The nanobody covered a patch of a bacterial MEKHLA domain-containing protein where the N-terminal helix, part of a later helix, strands and loops came together. Hydrophobic side chains ran across this surface, bordered by polar ones.

Target sequence: MPPSAPQTTLLARIDDCYRALSGHDLYCPDAIADRYHWLHAQAPYAILAHDASADPVFFYANRCALRCFKYSEDEMLALPSRLSAAPANRAERQRLLDAVAQRGIADGYSGQRVDKQGNRFVIHDGEVWQLGFGSSAGWGQAALFWPSPRHTVVLA

Starting nanobody: EVQLLESGGGLVQPGGSLRLSCAASGRDASKYTLGWFRQAPGKGREFVATIRGSGGSTYYGDSVKGRFTISRDNSKNTAYLQMNSLRAEDTAVYYCAAIPPNIKNVNFEALYFYWGQGTQVTVSS

Backbone model:
């Protein structure tokens, strides 16, 4: 499904935050004419974002994320982010929290997540970044991950 | 890009009523959830009310629940805030704001990406 214009605006802002922190755009092949349609509907990696409230709720998920978690869009966008996580290694979790607090972005993580049916699946090459880092108006946190190791995925 | 234009502010006595309008324009403006925040002198912005474009679900801040009613005319892309039983503490600049659809946490100010210029409401005897 192509993104709505509001979803395109959201994704563009998520991408802008990523660029500001990482120094490059979210991956999309140069040959793709409609970047945000590809990121939303066709990208082989998941993109998610949740708000900055006390109990964050997802407000964006691309098709890859929905496929991995096995939720419909309406279900995913009502889901508190805490319900998608599997228990993580404490030291790895602390490393990610420290990097995000210091630099606004962390990468190079893998781990397990839990889908709607309660089945575990592995994520690869994960990245997490703050939306509005360095601003009093921080609006959330975004993440990406690959459902298969990135080096094994044909990027077209 | 969504553009928002408020109107209807003014001076009113305690116990009185006022109706604010917010006209939304721009590509896909009709898909956005529209809402109102207010800012009294020396205070931060406070969530007032919001209404979704699809389905018309409404949400209200605790301080205005029961006194204010938000409604929407989708044919005009306009949201209305009917303010009844006005009190001195309702004195503020009222801002229309737009938040993308499908965002459930509609009272979280930072997710409203488009804002109007504000309209003054003064409740004074």
């Amino acid at each position: 499904m192509p993104p709505s214009a509001p979803q395109t605006t959201l994704l563009a802002r998520i991408d802008d935050c990523y660029r500001a922190l990482s120094g490059h755009d979210l991956y999309c092949p140069d040959a793709i004419a409609d970047r945000y349609h590809w990121l939303h509907a066709q990208a082989p990696y998941a993109i998610l974002a949740h708000d900055a409230s006390a109990d964050p709720v997802f407000f964006y998920a691309n098709r890859c994320a929905l496929r991995c978690f096995k939720y419909s869009e309406d279900e995913m966008l009502a889901l508190p982010s805490r319900l998608s996580a599997a228990p993580a290694n404490r030291a790895e979790r602390q490393r990610l929290l420290d990097a995000v607090a210091q630099r606004g972005i962390a990468d190079g993580y893998s781990g397990q997540r839990v889908d709607k049916q309660g089945n575990r699946f592995v994520i690869h090459d994960g990245e997490v970044w703050q939306l509005g880092f360095g601003s009093s108006a921080g609006w959330g946190q975004a993440a990406l991950f690959w459902p298969s190791p990135r080096h094994t995925v044909v990027l077209a | 890009e969504v553009q928002l234009l408020e109107s209807g502010g003014g001076l009113v006595q305690p116990g009185g009523s006022l109706r604010l309008s917010c006209a939304a324009s721009g590509r896909d403006a009709s898909k956005y959830t529209l809402g109102w925040f207010r800012q009294a002198p020396g205070k931060g912005r406070e969530f007032v009310a919001t209404i979704r474009g699809s389905g018309g679900s409404t949400y209200y801040g605790d301080s205005v629940k029961g006194r204010f009613t938000i409604s929407r005319d989708n044919s005009k892309n306009t949201a209305y805030l009917q303010m009844n039983s006005l009190r001195a503490e309702d004195t503020a600049v009222y801002y229309c704001a737009a938040i993308p659809p499908n965002i459930k946490n509609v009272n979280f100010e930072a997710l409203y990406f488009y804002w109007g210029q504000g309209t003054q409401v003064t409740v004074s005897s």

Residues were numbered sequentially along each chain, not by an antibody scheme. The binder's CDR1 lay against target A5 and P6, while CDR3 spread over target L10, F59, L77 and W139. All structures and binding changes were computed from predicted interfaces, not measured. Each step made replacements in the template, the best design up to that point.

## Step 1: Position 32

Y32->R came out behind in the prediction. The CDR1 tyrosine had rested on target P6, and the variant had no reliable pose. Aromatic rings stack well on proline, a fit that flexible, charged arginine probably could not reproduce.

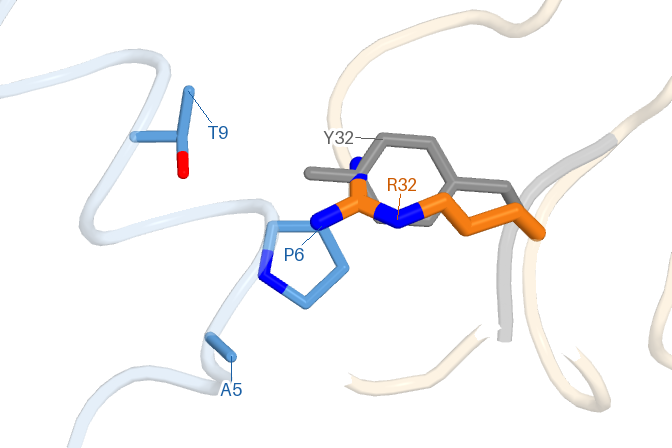
Y32->R overlaid on the template's pose near target A5, P6 and T9, with the old side chain gray, the new orange and target residues blue. In every panel, a dashed line is a polar contact in that particular model; the discussion ignores those that don't recur across predictions.

## Step 2: Positions 102, 104 and 113

N102->H + K104->G + F113->W also fell behind. Binder N102 and K104 had touched target L77, and binder F113 had met target L10, R13 and W139. Glycine removed a contacting side chain and tryptophan added bulk, but the variant's placement was uncertain and no single cause could be isolated.

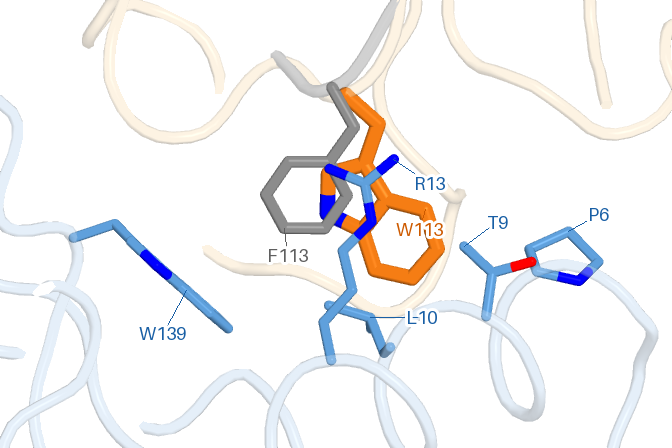
F113->W overlaid on the template's pose beside target L10, R13 and W139.

## Step 3: Positions 33, 100 and 102

The prediction put T33->S + P100->L + N102->Q behind the template. Binder T33 had no steady contact, whereas P100 had leaned on target L10 and N102 on target L77. The new contacts were unresolved, and the effects could not be separated.

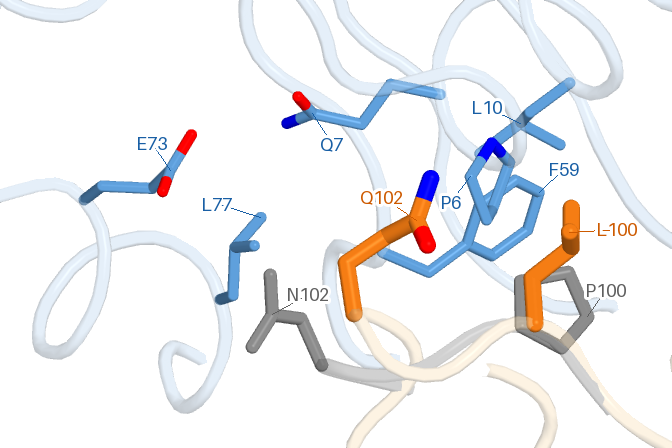
P100->L and N102->Q near target Q7, L10 and L77.

## Step 4: Position 100

Alone, P100->L came out behind, with no dependable pose. Leucine could in principle pack against target L10 as proline had, so the loss suggested that proline's rigid backbone helped shape CDR3.

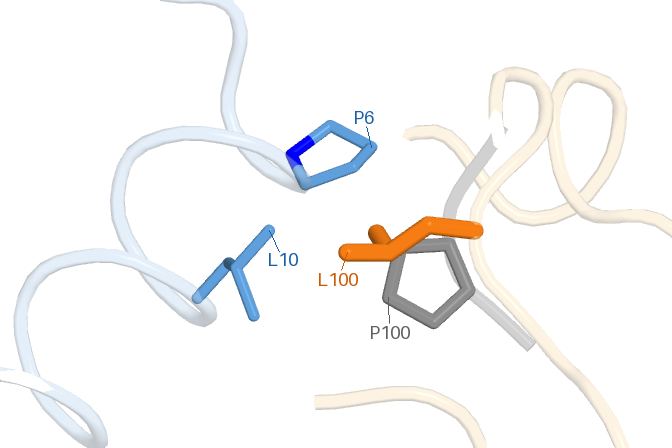
P100->L beside target P6 and L10.

## Step 5: Positions 103, 111 and 113

I103->T + L111->I + F113->L trailed the template. The original side chains had together covered target L10, F59 and W139, and the variant could not be placed reliably. Added polarity, shifted branching or the missing aromatic ring might each have spoiled that hydrophobic fit.

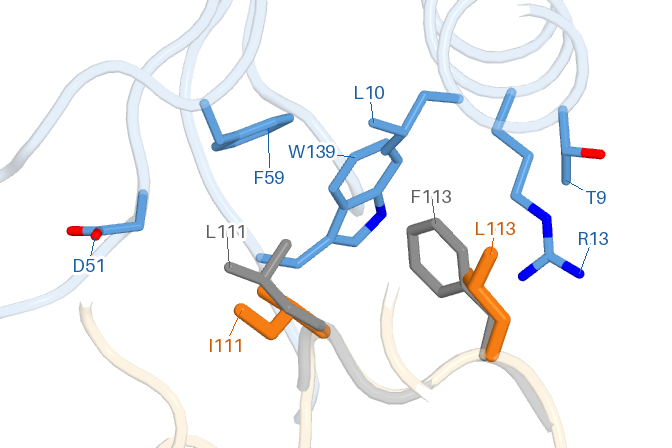
L111->I and F113->L overlaid on the template's pose near target L10, F59 and W139.

## Step 6: Position 31

K31->E came out ahead in the prediction and entered the template. Both lysine and glutamate lay against target P6, so the contacts did not explain the gain. A negative charge may have suited the start of the target's helix, where the backbone carries a partial positive charge.

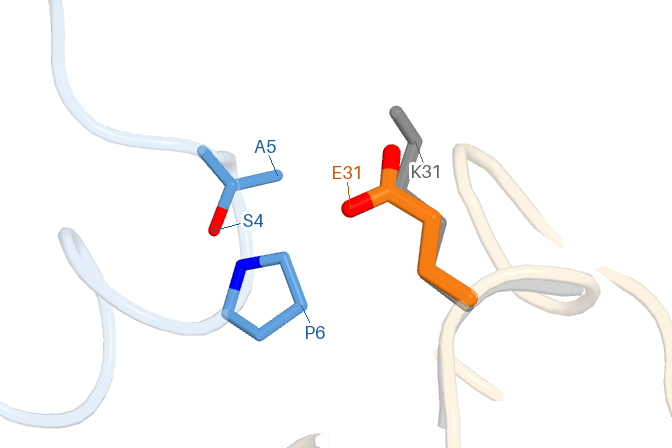
K31->E beside target S4, A5 and P6.

## Step 7: Positions 31, 110 and 113

E31->M + A110->L + F113->Q finished behind, without a trustworthy pose. It removed the charge beside target P6, enlarged a small residue against target W139, and put a polar amide where a ring had met target L10 and R13. Any of these could have contributed.

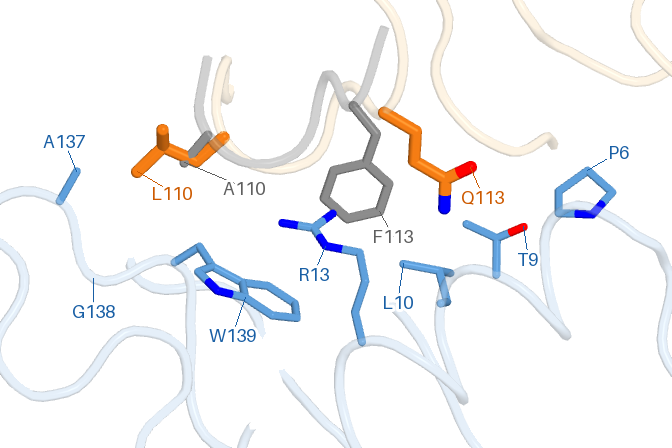
A110->L and F113->Q near target L10, R13 and W139.

## Step 8: Positions 102, 113 and 114

N102->I + F113->W + Y114->Q came out far behind. Binder N102 and Y114 had only grazed the target, while F113 had pressed on target L10 and R13. The new contacts were uncertain. As in step 2, tryptophan may have been too large, though it was never tested alone.

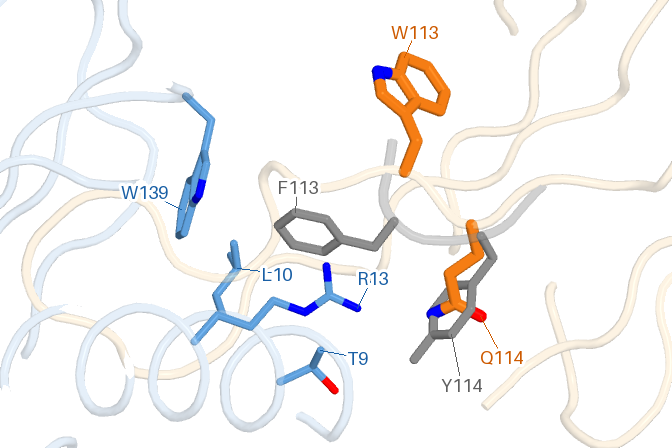
F113->W and Y114->Q overlaid on the template's pose near target T9, L10 and R13.

## Step 9: Positions 28, 102 and 103

The prediction left D28->R + N102->G + I103->T far behind. Binder D28 had contacted target A5, and binder I103 target F59. No reliable pose emerged; charge reversal, a looser loop and a hydroxyl facing a hydrophobic surface were all plausible costs.

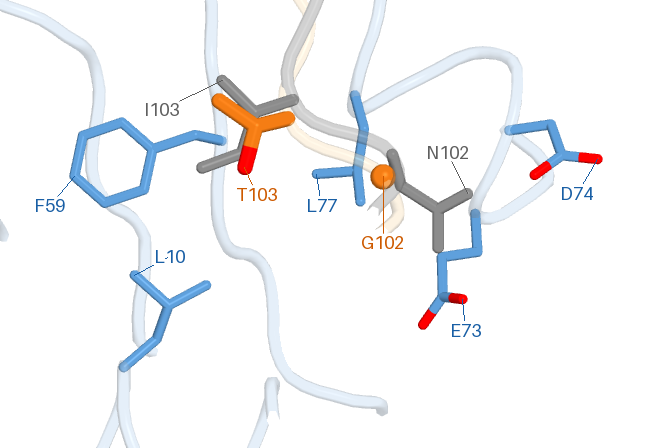
N102->G and I103->T overlaid on the template's pose near target L10, F59 and L77.

## Step 10: Position 102

N102->Q came out ahead and was kept. Asparagine had merely brushed target E73, D74 and L77. Glutamine, one methylene longer, hydrogen-bonded to target S4 and lay against Q7, L10 and L77, so its extra reach probably explained the gain.

Elsewhere, binder Y32 gained a hydrogen bond to target T9, while some packing was lost, including binder F108 on target W139 and binder L111 on target F59. The same replacement had appeared in step 3, where P100->L may have masked its value.

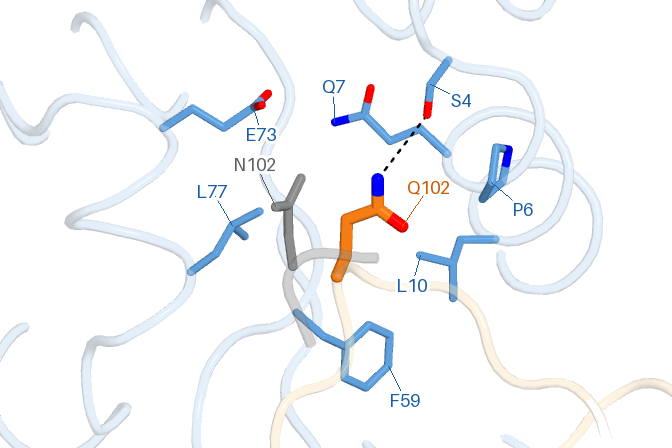
N102->Q among target S4, Q7, L10 and L77.

## Step 11: Positions 34, 101 and 102

L34->M + P101->G + Q102->N fell far behind, and its pose was unresolved. Binder L34 had no steady contact, but P101 had sat on target P6 and Q102 had reached target S4. Loosening the loop while shortening that side chain probably disturbed both contacts.

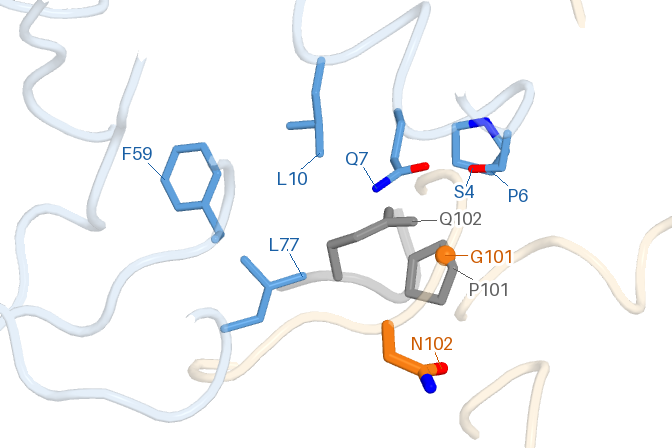
P101->G and Q102->N overlaid on the template's pose near target S4, P6 and Q7.

## Step 12: Position 103

I103->V moved ahead in the prediction and joined the template. Valine kept the contact with target F59 but gave up target L10. Binder F108 regained target W139 and binder L111 regained target F59, although binder A110 left target A137. A smaller, still hydrophobic side chain may have let its neighbours settle closer.

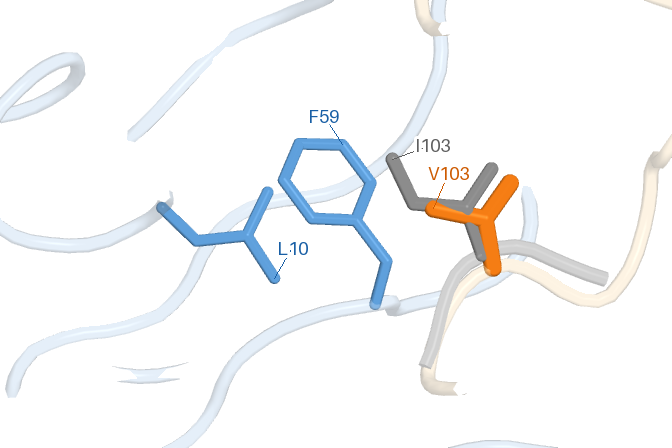
I103->V beside target L10 and F59.

## Step 13: Position 31

E31->N came out behind. Asparagine scarcely reached target P6, and new contacts from binder R27 and D28 to target A5 did not compensate. Since lysine had also reached that proline, glutamate's advantage probably involved charge as well as length.

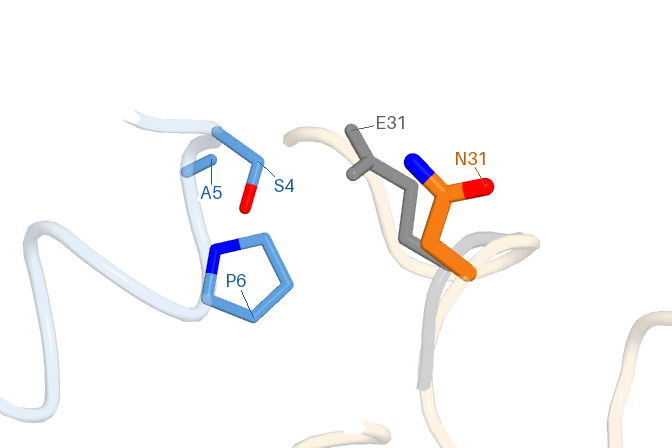
E31->N beside target S4, A5 and P6.

## Step 14: Positions 29, 33 and 110

A29->S + T33->N + A110->P came out ahead, and all three were carried forward. Neither CDR1 position touched the target steadily, before or after. Proline preserved alanine's contact with target W139, and binder F108 added packing against target D51 and S53. Proline may have stiffened CDR3 usefully, but no variant isolated its effect.

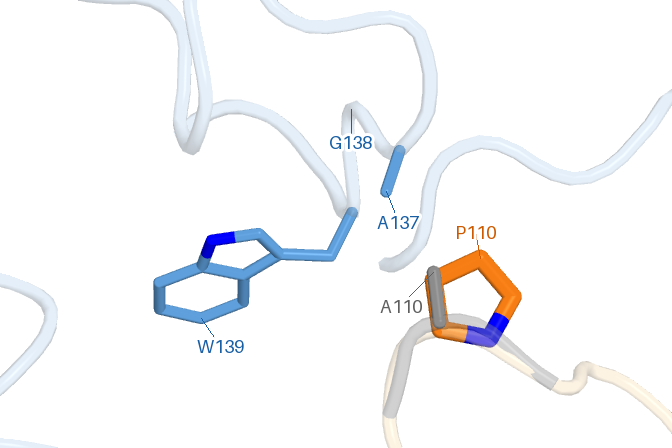
A110->P beside target A137, G138 and W139.

## Step 15: Position 57

S57->T came out about level with the template and was not adopted. Neither side chain at this CDR2 position made steady contact, consistent with an added methyl group mattering little.

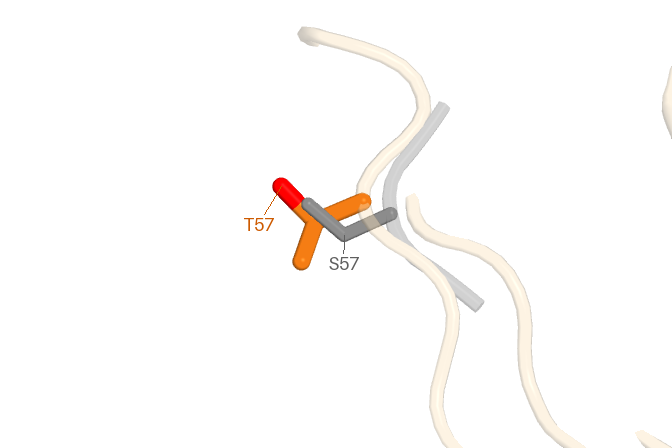
S57->T, with no target residue near enough to draw.

## Step 16: Position 107

The prediction placed N107->Y roughly level, leaving the template unchanged. Although within CDR3, neither residue engaged the target steadily. Binder N105 lost its hydrogen bond to target S53 at no evident cost.

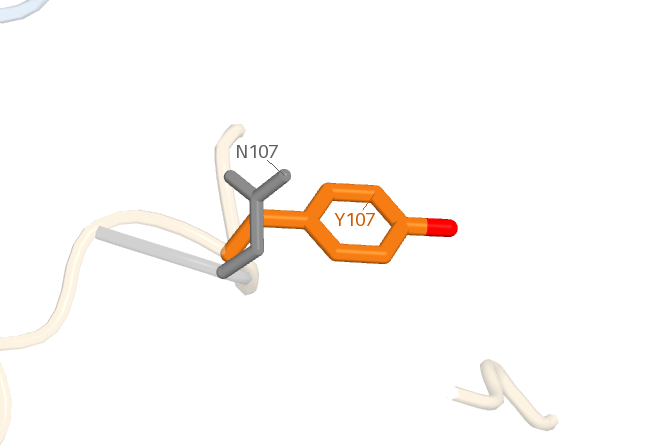
N107->Y, with no target residue close enough to show.

## The resulting design

The best design was the template from step 14, far ahead of the start in the prediction. It carried A29->S + K31->E + T33->N + N102->Q + I103->V + A110->P.

Final sequence: EVQLLESGGGLVQPGGSLRLSCAASGRDSSEYNLGWFRQAPGKGREFVATIRGSGGSTYYGDSVKGRFTISRDNSKNTAYLQMNSLRAEDTAVYYCAAIPPQVKNVNFEPLYFYWGQGTQVTVSS

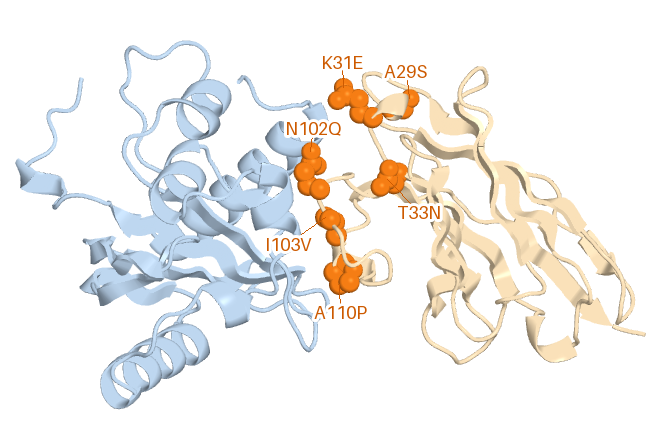
The final complex, with the target pale blue, the binder pale orange and side chains that differ from the start as orange spheres.

The predictions favored a closely fitted hydrophobic CDR3: binder P100 and F113 on target L10, binder V103 and L111 on target F59, and binder F108, P110 and L111 on target W139. Around target P6, they favored a binder with glutamate at 31, an aromatic ring at 32 and proline at 101. The polar rim suited amides of sufficient reach, with binder Q102 bonding to target S4 and binder N105 to target D51 and S53.

They disfavored arginine at binder position 32, leucine at 100, and lysine or asparagine at 31. Less certainly, because these were tested only in combinations, they disfavored glycine in CDR3, threonine at 103 and replacement of F113.